The target is a VOC domain-containing protein, possibly just one domain of it.

Target sequence: MSPAMDTLGARERRIDYIEFASADLEASRAFFAQVFGWQFQAYGPDYLAFNDGRLDGGFYRAAAAPPADTGPLVVLYADDLAPVLEQFAAAGGQIVKPVFGFPGGSRFHFREPGGTTLAVWSERSV

Starting nanobody, numbered sequentially along the chain: EVQLVESGGGLVQPGGSLRLSCAASGFNFYRFSMAWFRQAPGKEREFVAESTPSRILNYGASVVGRFTMSRDDSKNTVYLQMNSLRAEDTAVYYCAARFSPPHPIDIVYWGQGTLVTVSS

A model of the two together, with the target as the first chain:
């Protein structure tokens, strides 16, 4: 009854929530749902809540796209970048830094349709 | 669709106990602050109890020490255990849910209520 009822778990001094500004909320939703399987719930016309299976966050409507590279880089993980890249163009993602290698694996950077730049990395080398 | 469905109301004698339940669906339950309010005939709606997602509990002054709120995220359900009931506790009891992200947004959902009557 007690501990099993607290879905959020230990939150103290940890990353609890991530928010993104989006110039196009529905396009952001569709992109992350399609490519990464994120789950969404709308709360009013200007806010989308999401969960990626590990963390909650939100997208809020903004008049302008965020400037590229002006904040922390959120890096998503994939076992293999190739299938993700195949889905990207159809879903409206824009590659902004092509796949490159480093000692721990490989990574690419992209801009989602709402305007935020993120990355995806894999432990697989190029 | 969002739904909050209260149950467990009924007639009880003074000094008795009653447990209310509120089953929720259609929203991310674990991310909402859940609350109980009540409204007696001819009176304004009164705050009874609240549980934040992390189980920070707040109670109205008129019920503190007598009522206990709990929540079960696995069943999307909140409970109100009401002990030492008094005639003044007679009211329709409402379940409420407030979306509580770290964002300045005000989304609140209400249930239809369940009647509690405390009478000899």
């Amino acid at each position: 009854m007690s501990p099993a009822m607290d879905t959020l778990g230990a939150r103290e001094r940890r990353i609890d929530y991530i928010e993104f500004a989006s110039a196009d909320l529905e396009a952001s939703r569709a992109f992350f749902a399609q490519v990464f399987g994120w789950q969404f719930q709308a709360y009013g016309p200007d806010y989308l809540a999401f969960n990626d299976g590990r963390l909650d966050g939100g997208f809020y409507r903004a008049a302008a796209a965020p400037p590229a590279d002006t904040g922390p880089l959120v890096v998503l993980y994939a076992d293999d970048l190739a299938p993700v890249l195949e889905q990207f163009a159809a879903a409206g993602g824009q590659i902004v830094k092509p796949v490159f290698g480093f000692p721990g694996g490989s990574r690419f950077h992209f801009r989602e349709p709402g305007g935020t730049t993120l990355a995806v990395w894999s432990e697989r080398s190029v | 669709e969002v739904q909050l469905v209260e149950s467990g109301g009924g007639l009880v004698q003074p000094g008795g106990s009653l447990r209310l339940s509120c089953a929720a669906s259609g929203f991310n339950f674990y991310r909402f602050s859940m609350a109980w309010f009540r409204q007696a005939p001819g009176k304004e709606r009164e705050f009874v109890a609240e549980s934040t997602p992390s189980r920070i509990l707040n109670y109205g002054a008129s019920v503190v020490g007598r009522f206990t709120m709990s929540r079960d995220d696995s069943k999307n359900t909140v409970y109100l255990q009401m002990n030492s009931l008094r005639a003044e506790d007679t009211a329709v009891y409402y379940c409420a849910a407030r979306f509580s992200p770290p964002h300045p947004i005000d989304i609140v959902y209400w249930g239809q209520g369940t009647l509690v009557t405390v009478s000899s």

All structures and binding outcomes here come from a prediction model, not from measurement.

## Design 1: N28W and N58K

N28W with N58K is worth a look, because the pair improves predicted binding. In the binder's CDR1, N28 offers only a backbone hydrogen bond to target Y43. W28 keeps that bond and lays its large indole against target strand residues Q39, F40, Q41, A49, F50 and N51. CDR2 position 58 has no stable contact either way, so the tryptophan is the likelier cause, though it isn't tested alone. Both substitutions enter the baseline.

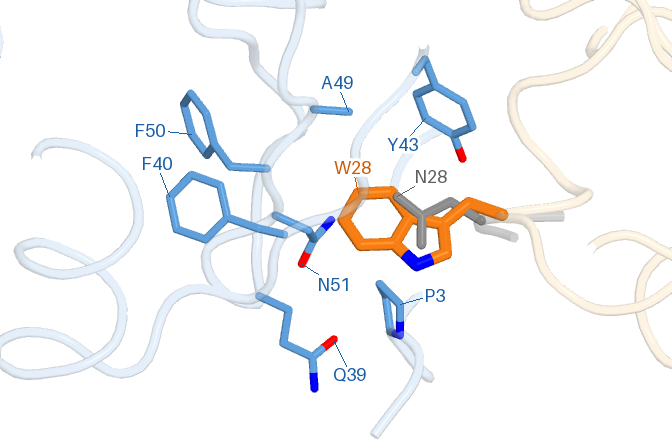
N28W near target Q39, F40, Y43, A49, F50 and N51, with the old side chain gray, the new one orange and target residues blue. The close-ups each come from a single predicted structure, whose polar contacts are dashed; the text counts only contacts that most of the models share.

## Design 2: G26S and H103V

If G26S and H103V go ahead, the baseline is predicted to be by far the better binder. H103 in CDR3 hydrogen bonds to target E19 and rests against Y47 and Y60. Valine cannot make that bond and touches just Y43 and Y47. In CDR1, S26 loses glycine's faint contact with target Q41, and binder W28 loses part of its grip. Either substitution could contribute.

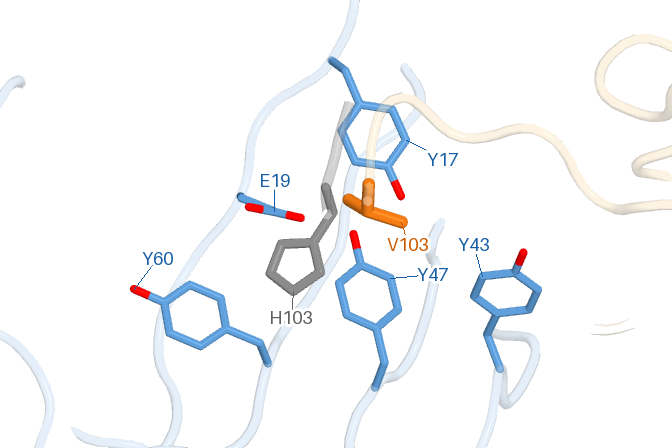
H103V with target E19, Y43, Y47 and Y60.

## Design 3: F99Y

Looking at F99Y, the predicted binding verdict is unfavorable. This CDR3 ring still sits against target Y43 and Y47, and its new hydroxyl even hydrogen bonds to Y17. The contacts don't explain the loss, though the cost of stripping water from a hydroxyl may outweigh the bond it makes.

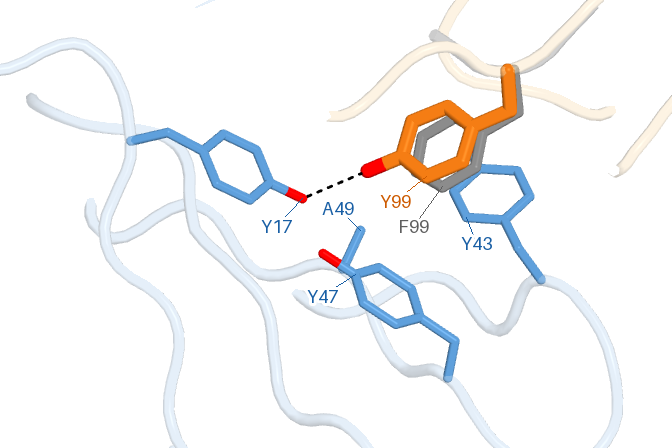
F99Y among target Y17, Y43, Y47 and A49.

## Design 4: P101V and I105M

With P101V and I105M in CDR3, predicted affinity improves. V101 keeps proline's contact with target Y17. I105 touches only target Y47, while the longer, more flexible methionine also reaches Y43. That wider coverage of the aromatic surface is a plausible reason, but the credit can't be divided. Both are carried forward.

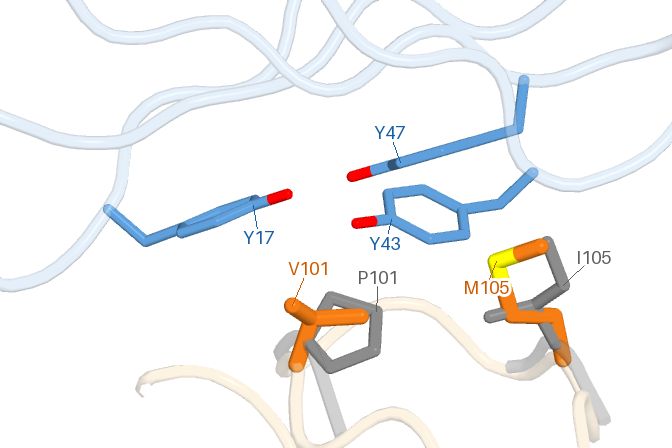
I105M and P101V with target Y17, Y43 and Y47.

## Design 5: R31Y

R31Y is instructive, because it sharply impairs predicted binding. R31 in CDR1 forms salt bridges with target D16 and D56 and lies along L8 and Y17, despite the like charge of target R11 nearby. Y31 instead hydrogen bonds to D56 and the F50 backbone and touches Y43 and A49. The pose shifts, and binder Y30 loses its hold on target T7, L8 and D56. The new bonds apparently don't repay those losses.

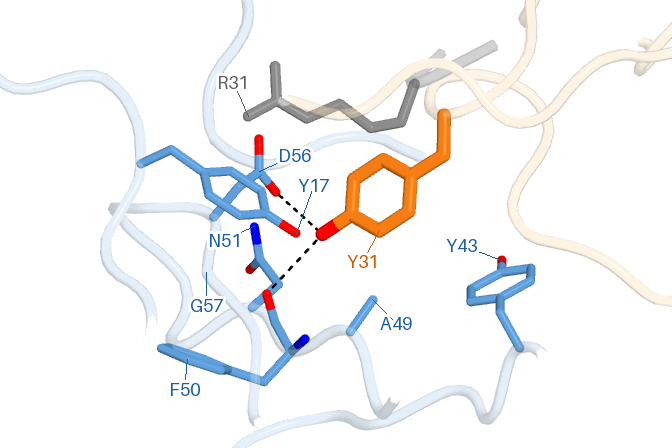
R31Y with target Y17, Y43, A49, F50 and D56.

## Design 6: F29A and F99I

Should F29A and F99I go ahead, the baseline is expected to remain much the stronger binder. I99 keeps target Y43 but loses Y47, which the broader ring reaches. CDR1 position 29 has no lasting target contact, yet its neighbors Y30 and R31 both come off target L8. F29 may support the loop from within, though its effect isn't isolated.

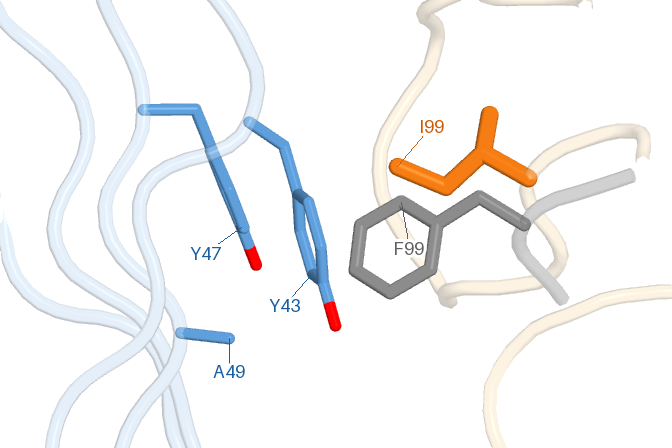
F99I beside target Y43, Y47 and A49.

## Design 7: Y30A

For Y30A, the computed verdict on binding is unfavorable. Y30 in CDR1 lies against P3, T7 and L8 in the target's N-terminal stretch and hydrogen bonds to D56. Alanine only grazes M5 and L8, so it is probably too short to hold this stretch or reach the aspartate.

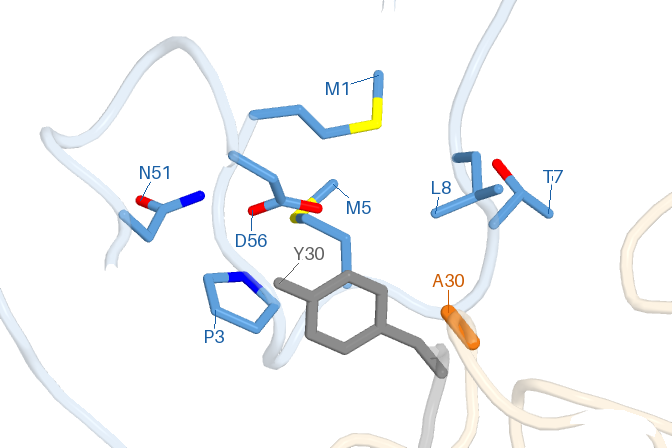
Y30A with target P3, M5, T7, L8 and D56.

## Design 8: R31F and F99W

With R31F and F99W, predicted affinity is roughly maintained. F31 gives up the salt bridges and settles against target Y17, A49 and D56, while W99 retains Y43 and Y47. The pose shifts: binder Y30 leaves target T7 and L8 and bonds to N51, and binder H103 leaves Y60.

So the charge at 31 is not indispensable. Aromatic packing may compensate, or one substitution may offset the other. The baseline keeps R31 and F99.

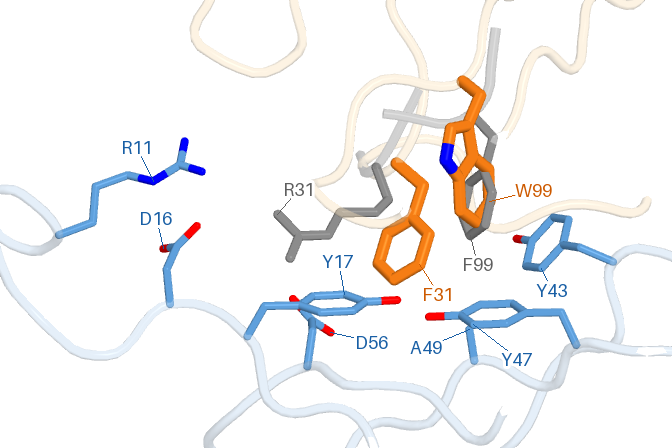
R31F and F99W with target D16, Y17, Y43, Y47, A49 and D56.

## Design 9: F32E and Y109F

F32E with Y109F deserves a look, because the pair greatly weakens modelled binding. F32 in CDR1 rests on target Y43. Glutamate stays in contact and hydrogen bonds to Q41 and Y43, while CDR3 position 109 loses its light touch on Y43. The pose moves, costing binder W28 its backbone bond to Y43 and binder Y30 its contacts with T7 and L8. A charge may be a poor fit beside this aromatic ring, even with partners to bond to.

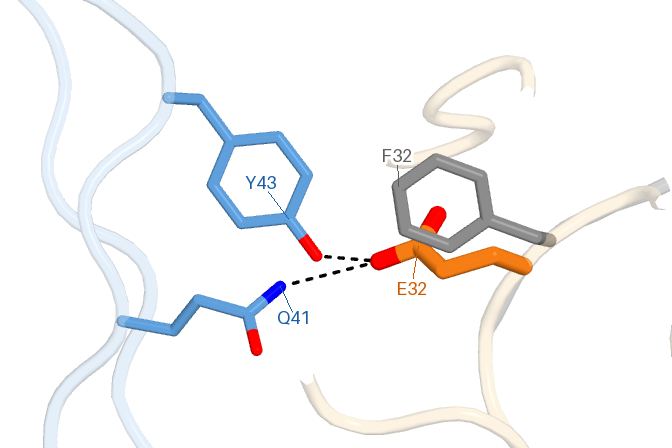
F32E with target Q41 and Y43.

## Design 10: V101A and H103Y

If V101A and H103Y are made, the baseline is predicted to win by a wide margin. A101 still touches target Y17, and Y103 still touches E19, Y47 and Y60, but the hydrogen bond to E19 is gone. Valine at 103 also lacks that bond, which suggests histidine is particularly well placed for it. Neither replacement is tested alone, however, and the smaller A101 may cost something too.

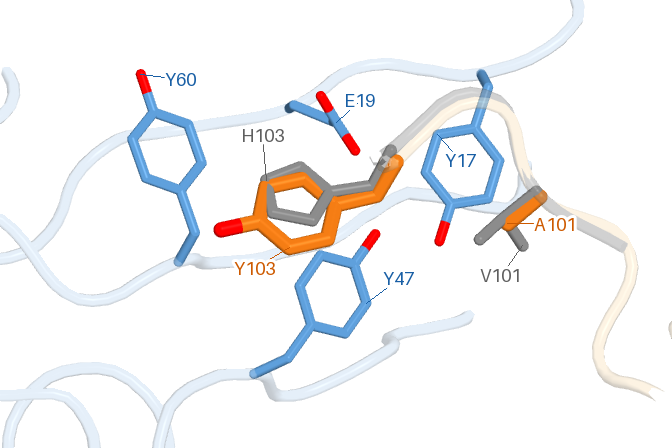
H103Y and V101A with target Y17, E19, Y47 and Y60.

## Design 11: F32N and S54Q

Looking at F32N and S54Q, the predicted verdict is strongly unfavorable. N32 hardly reaches target Y43. In CDR2, the longer Q54 only brushes target R11, where serine makes a hydrogen bond. As with F32E, binder W28 loses its Y43 bond and binder Y30 comes off T7 and L8. The repeated pattern hints that F32 helps seat all of CDR1, although both designs carry a second substitution.

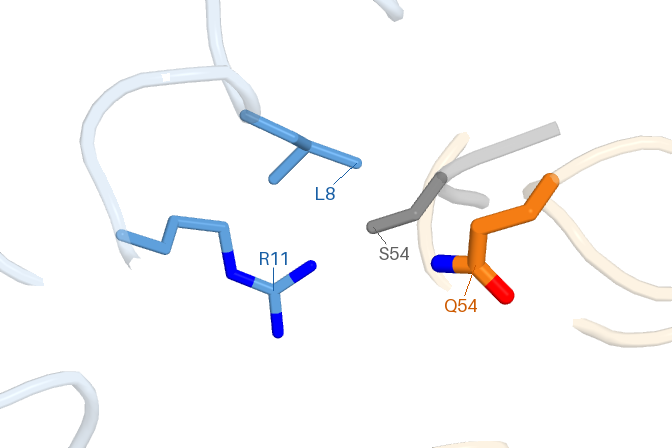
S54Q next to target L8 and R11.

## Design 12: F27D

With F27D, predicted affinity worsens. F27 in CDR1 only skims target Y43, and aspartate makes no stable contact. The larger changes are indirect: binder W28 loses Q39 and its Y43 bond, and binder F32 loses Y43. CDR3 picks up contacts with Q41 and Y43, apparently not enough to compensate. The phenylalanine probably matters more for shaping the loop than for touching the target.

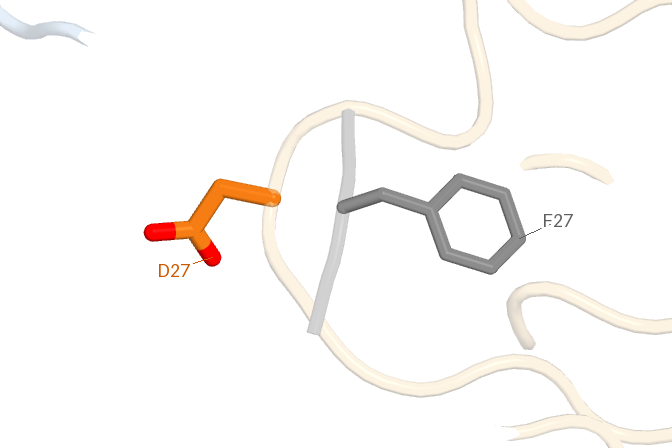
F27D, with the old binder laid onto the new pose and no target residue close enough to draw.

## Design 13: Y30W and Y109W

Y30W with Y109W merits attention, because the pair severely impairs predicted binding. W30 touches M1 and A4 at the tip of the target chain, abandoning T7, L8 and the D56 bond. W109 gains firmer contact with target Y43, but binder W28 trades its backbone bond from Y43 to Q41, and binder R31 loses L8. The indole may fit poorly at 30, though W109 could also be disturbing the interface.

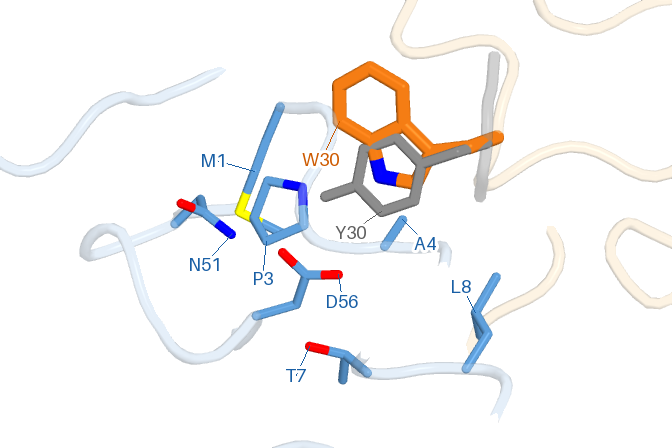
Y30W with target M1, A4, T7, L8 and D56.

## Design 14: F99Y and P102A

If F99Y and P102A go ahead, the baseline is expected to bind far better. Y99 again hydrogen bonds to target Y17, but now loses Y47. A102 gives up proline's contact with Y17 and only grazes E19, and binder M105 slips off Y43. F99Y alone is a milder setback, so P102 probably helps, both through its contact and by stiffening CDR3.

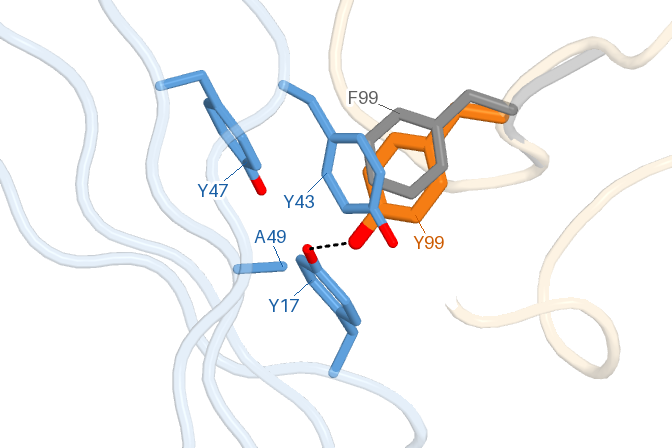
F99Y with target Y17, Y43, Y47 and A49.

## Design 15: W28F and M105F

For W28F with M105F, the computed binding verdict is very unfavorable. F28 keeps most of tryptophan's contacts but misses target P3 and N51. F105 touches Y43 and Y47, just as methionine does. Elsewhere, binder R31 loses Y17 and binder I107 loses Y43, while a few new contacts form. These modest changes don't account for so large a drop.

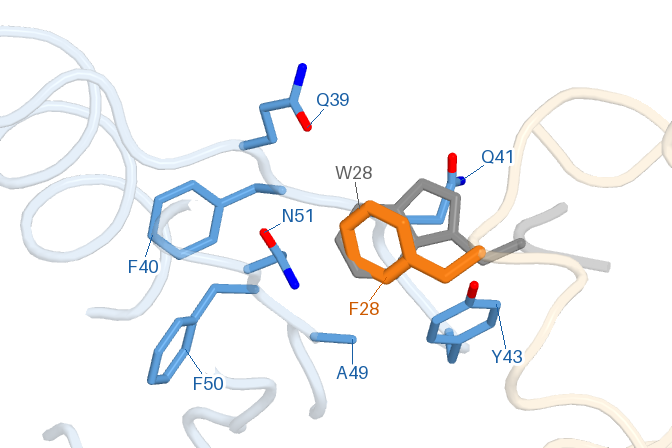
W28F against target Q39, F40, Q41, A49, F50 and N51.

## Design 16: Y30R

With Y30R, predicted affinity improves. Arginine keeps target T7 and L8, trades P3 for M5 and D6, and hydrogen bonds to the M5 backbone. It also replaces tyrosine's hydrogen bond to D56 with a salt bridge. A long chain ending in a charged guanidinium seems well suited to tying the target's N-terminal stretch to that aspartate. R30 joins the baseline.

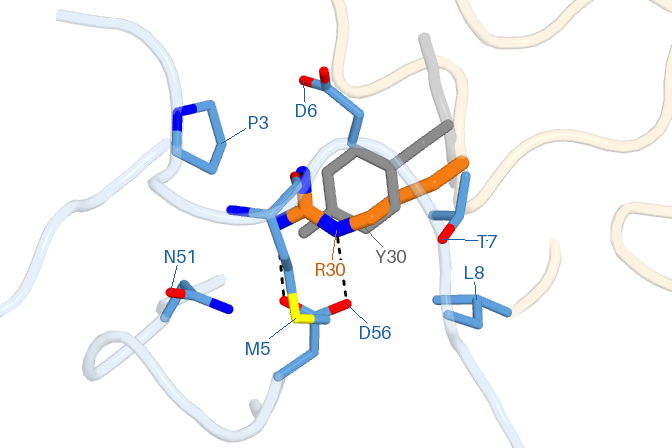
Y30R with target M5, D6, T7, L8 and D56.

## Design 17: R30K and P53L

R30K with P53L is worth examining, because the pair greatly reduces predicted binding. Lysine keeps the charge but touches only target D6, losing both the D56 salt bridge and the M5 backbone bond. In CDR2, L53 presses on target L8, which proline only brushes, and framework residue D73 loses target T7. Charge alone may be insufficient at 30, or the leucine may be displacing the target's loop.

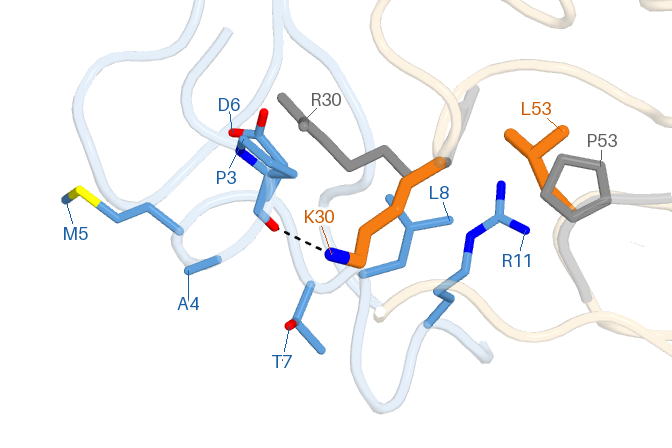
R30K and P53L with target M5, D6, T7, L8 and R11.

## Design 18: W28L

If W28L goes ahead, the baseline is predicted to be the better binder. L28 keeps the backbone bond to target Y43 but loses the packing across Q39 to Q41 and A49 to N51. A new backbone bond from binder G26 to Q41 doesn't make up for it. This single substitution suggests that the site rewards a broad ring, beyond simple hydrophobicity.

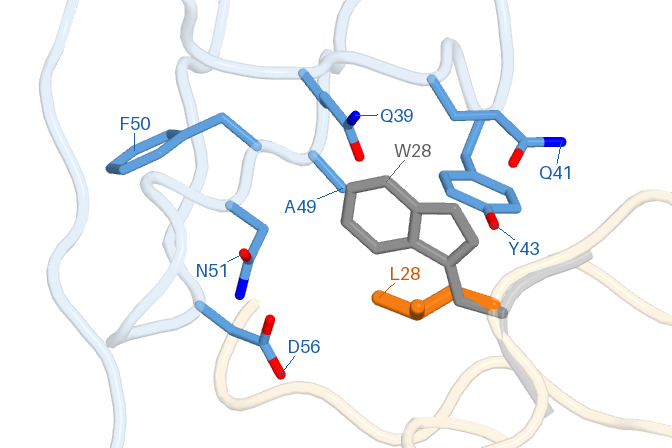
W28L with target Q39, Q41, Y43, A49, F50 and N51.

## What the predictions favor

The best overall is design 16, which carries N28W, Y30R, N58K, P101V and I105M and is predicted, with a confidently modelled interface, to bind far better than the starting nanobody.

Final sequence: EVQLVESGGGLVQPGGSLRLSCAASGFWFRRFSMAWFRQAPGKEREFVAESTPSRILKYGASVVGRFTMSRDDSKNTVYLQMNSLRAEDTAVYYCAARFSVPHPMDIVYWGQGTLVTVSS

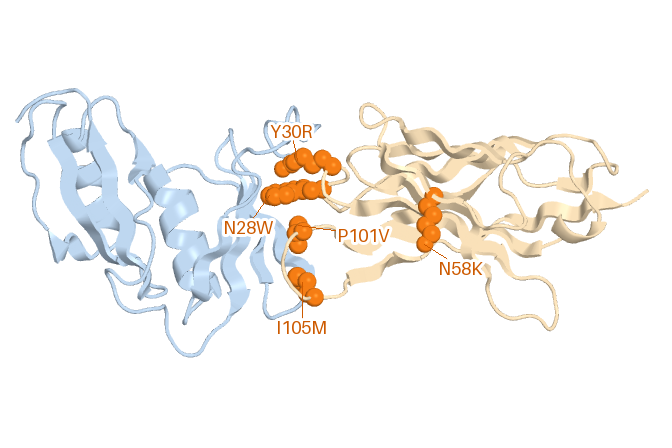
The whole final complex, with the target pale blue, the binder pale orange and side chains that differ from the start as orange spheres.

In CDR1, the predictions favor tryptophan at 28 to cover the target strands around F40 and F50, and arginine at 30 to engage M5 through L8 and D56. Arginine at 31 pairs with target D16 and D56, although phenylalanine holds level when combined with W99.

Around target Y17, Y43 and Y47, they favor largely nonpolar side chains: binder F27, F32, F99, V101, P102, M105 and I107. At the edges, binder H103 bonds to target E19 and binder S54 to target R11, with support for both coming only from paired substitutions.

The predictions discourage shrinking positions 28 and 30, tyrosine at 31 or 99, and polar or acidic replacements for F27 and F32. An added hydrogen bond is no guarantee of a gain, especially when it comes with CDR1 losing its hold on target L8 or Y43.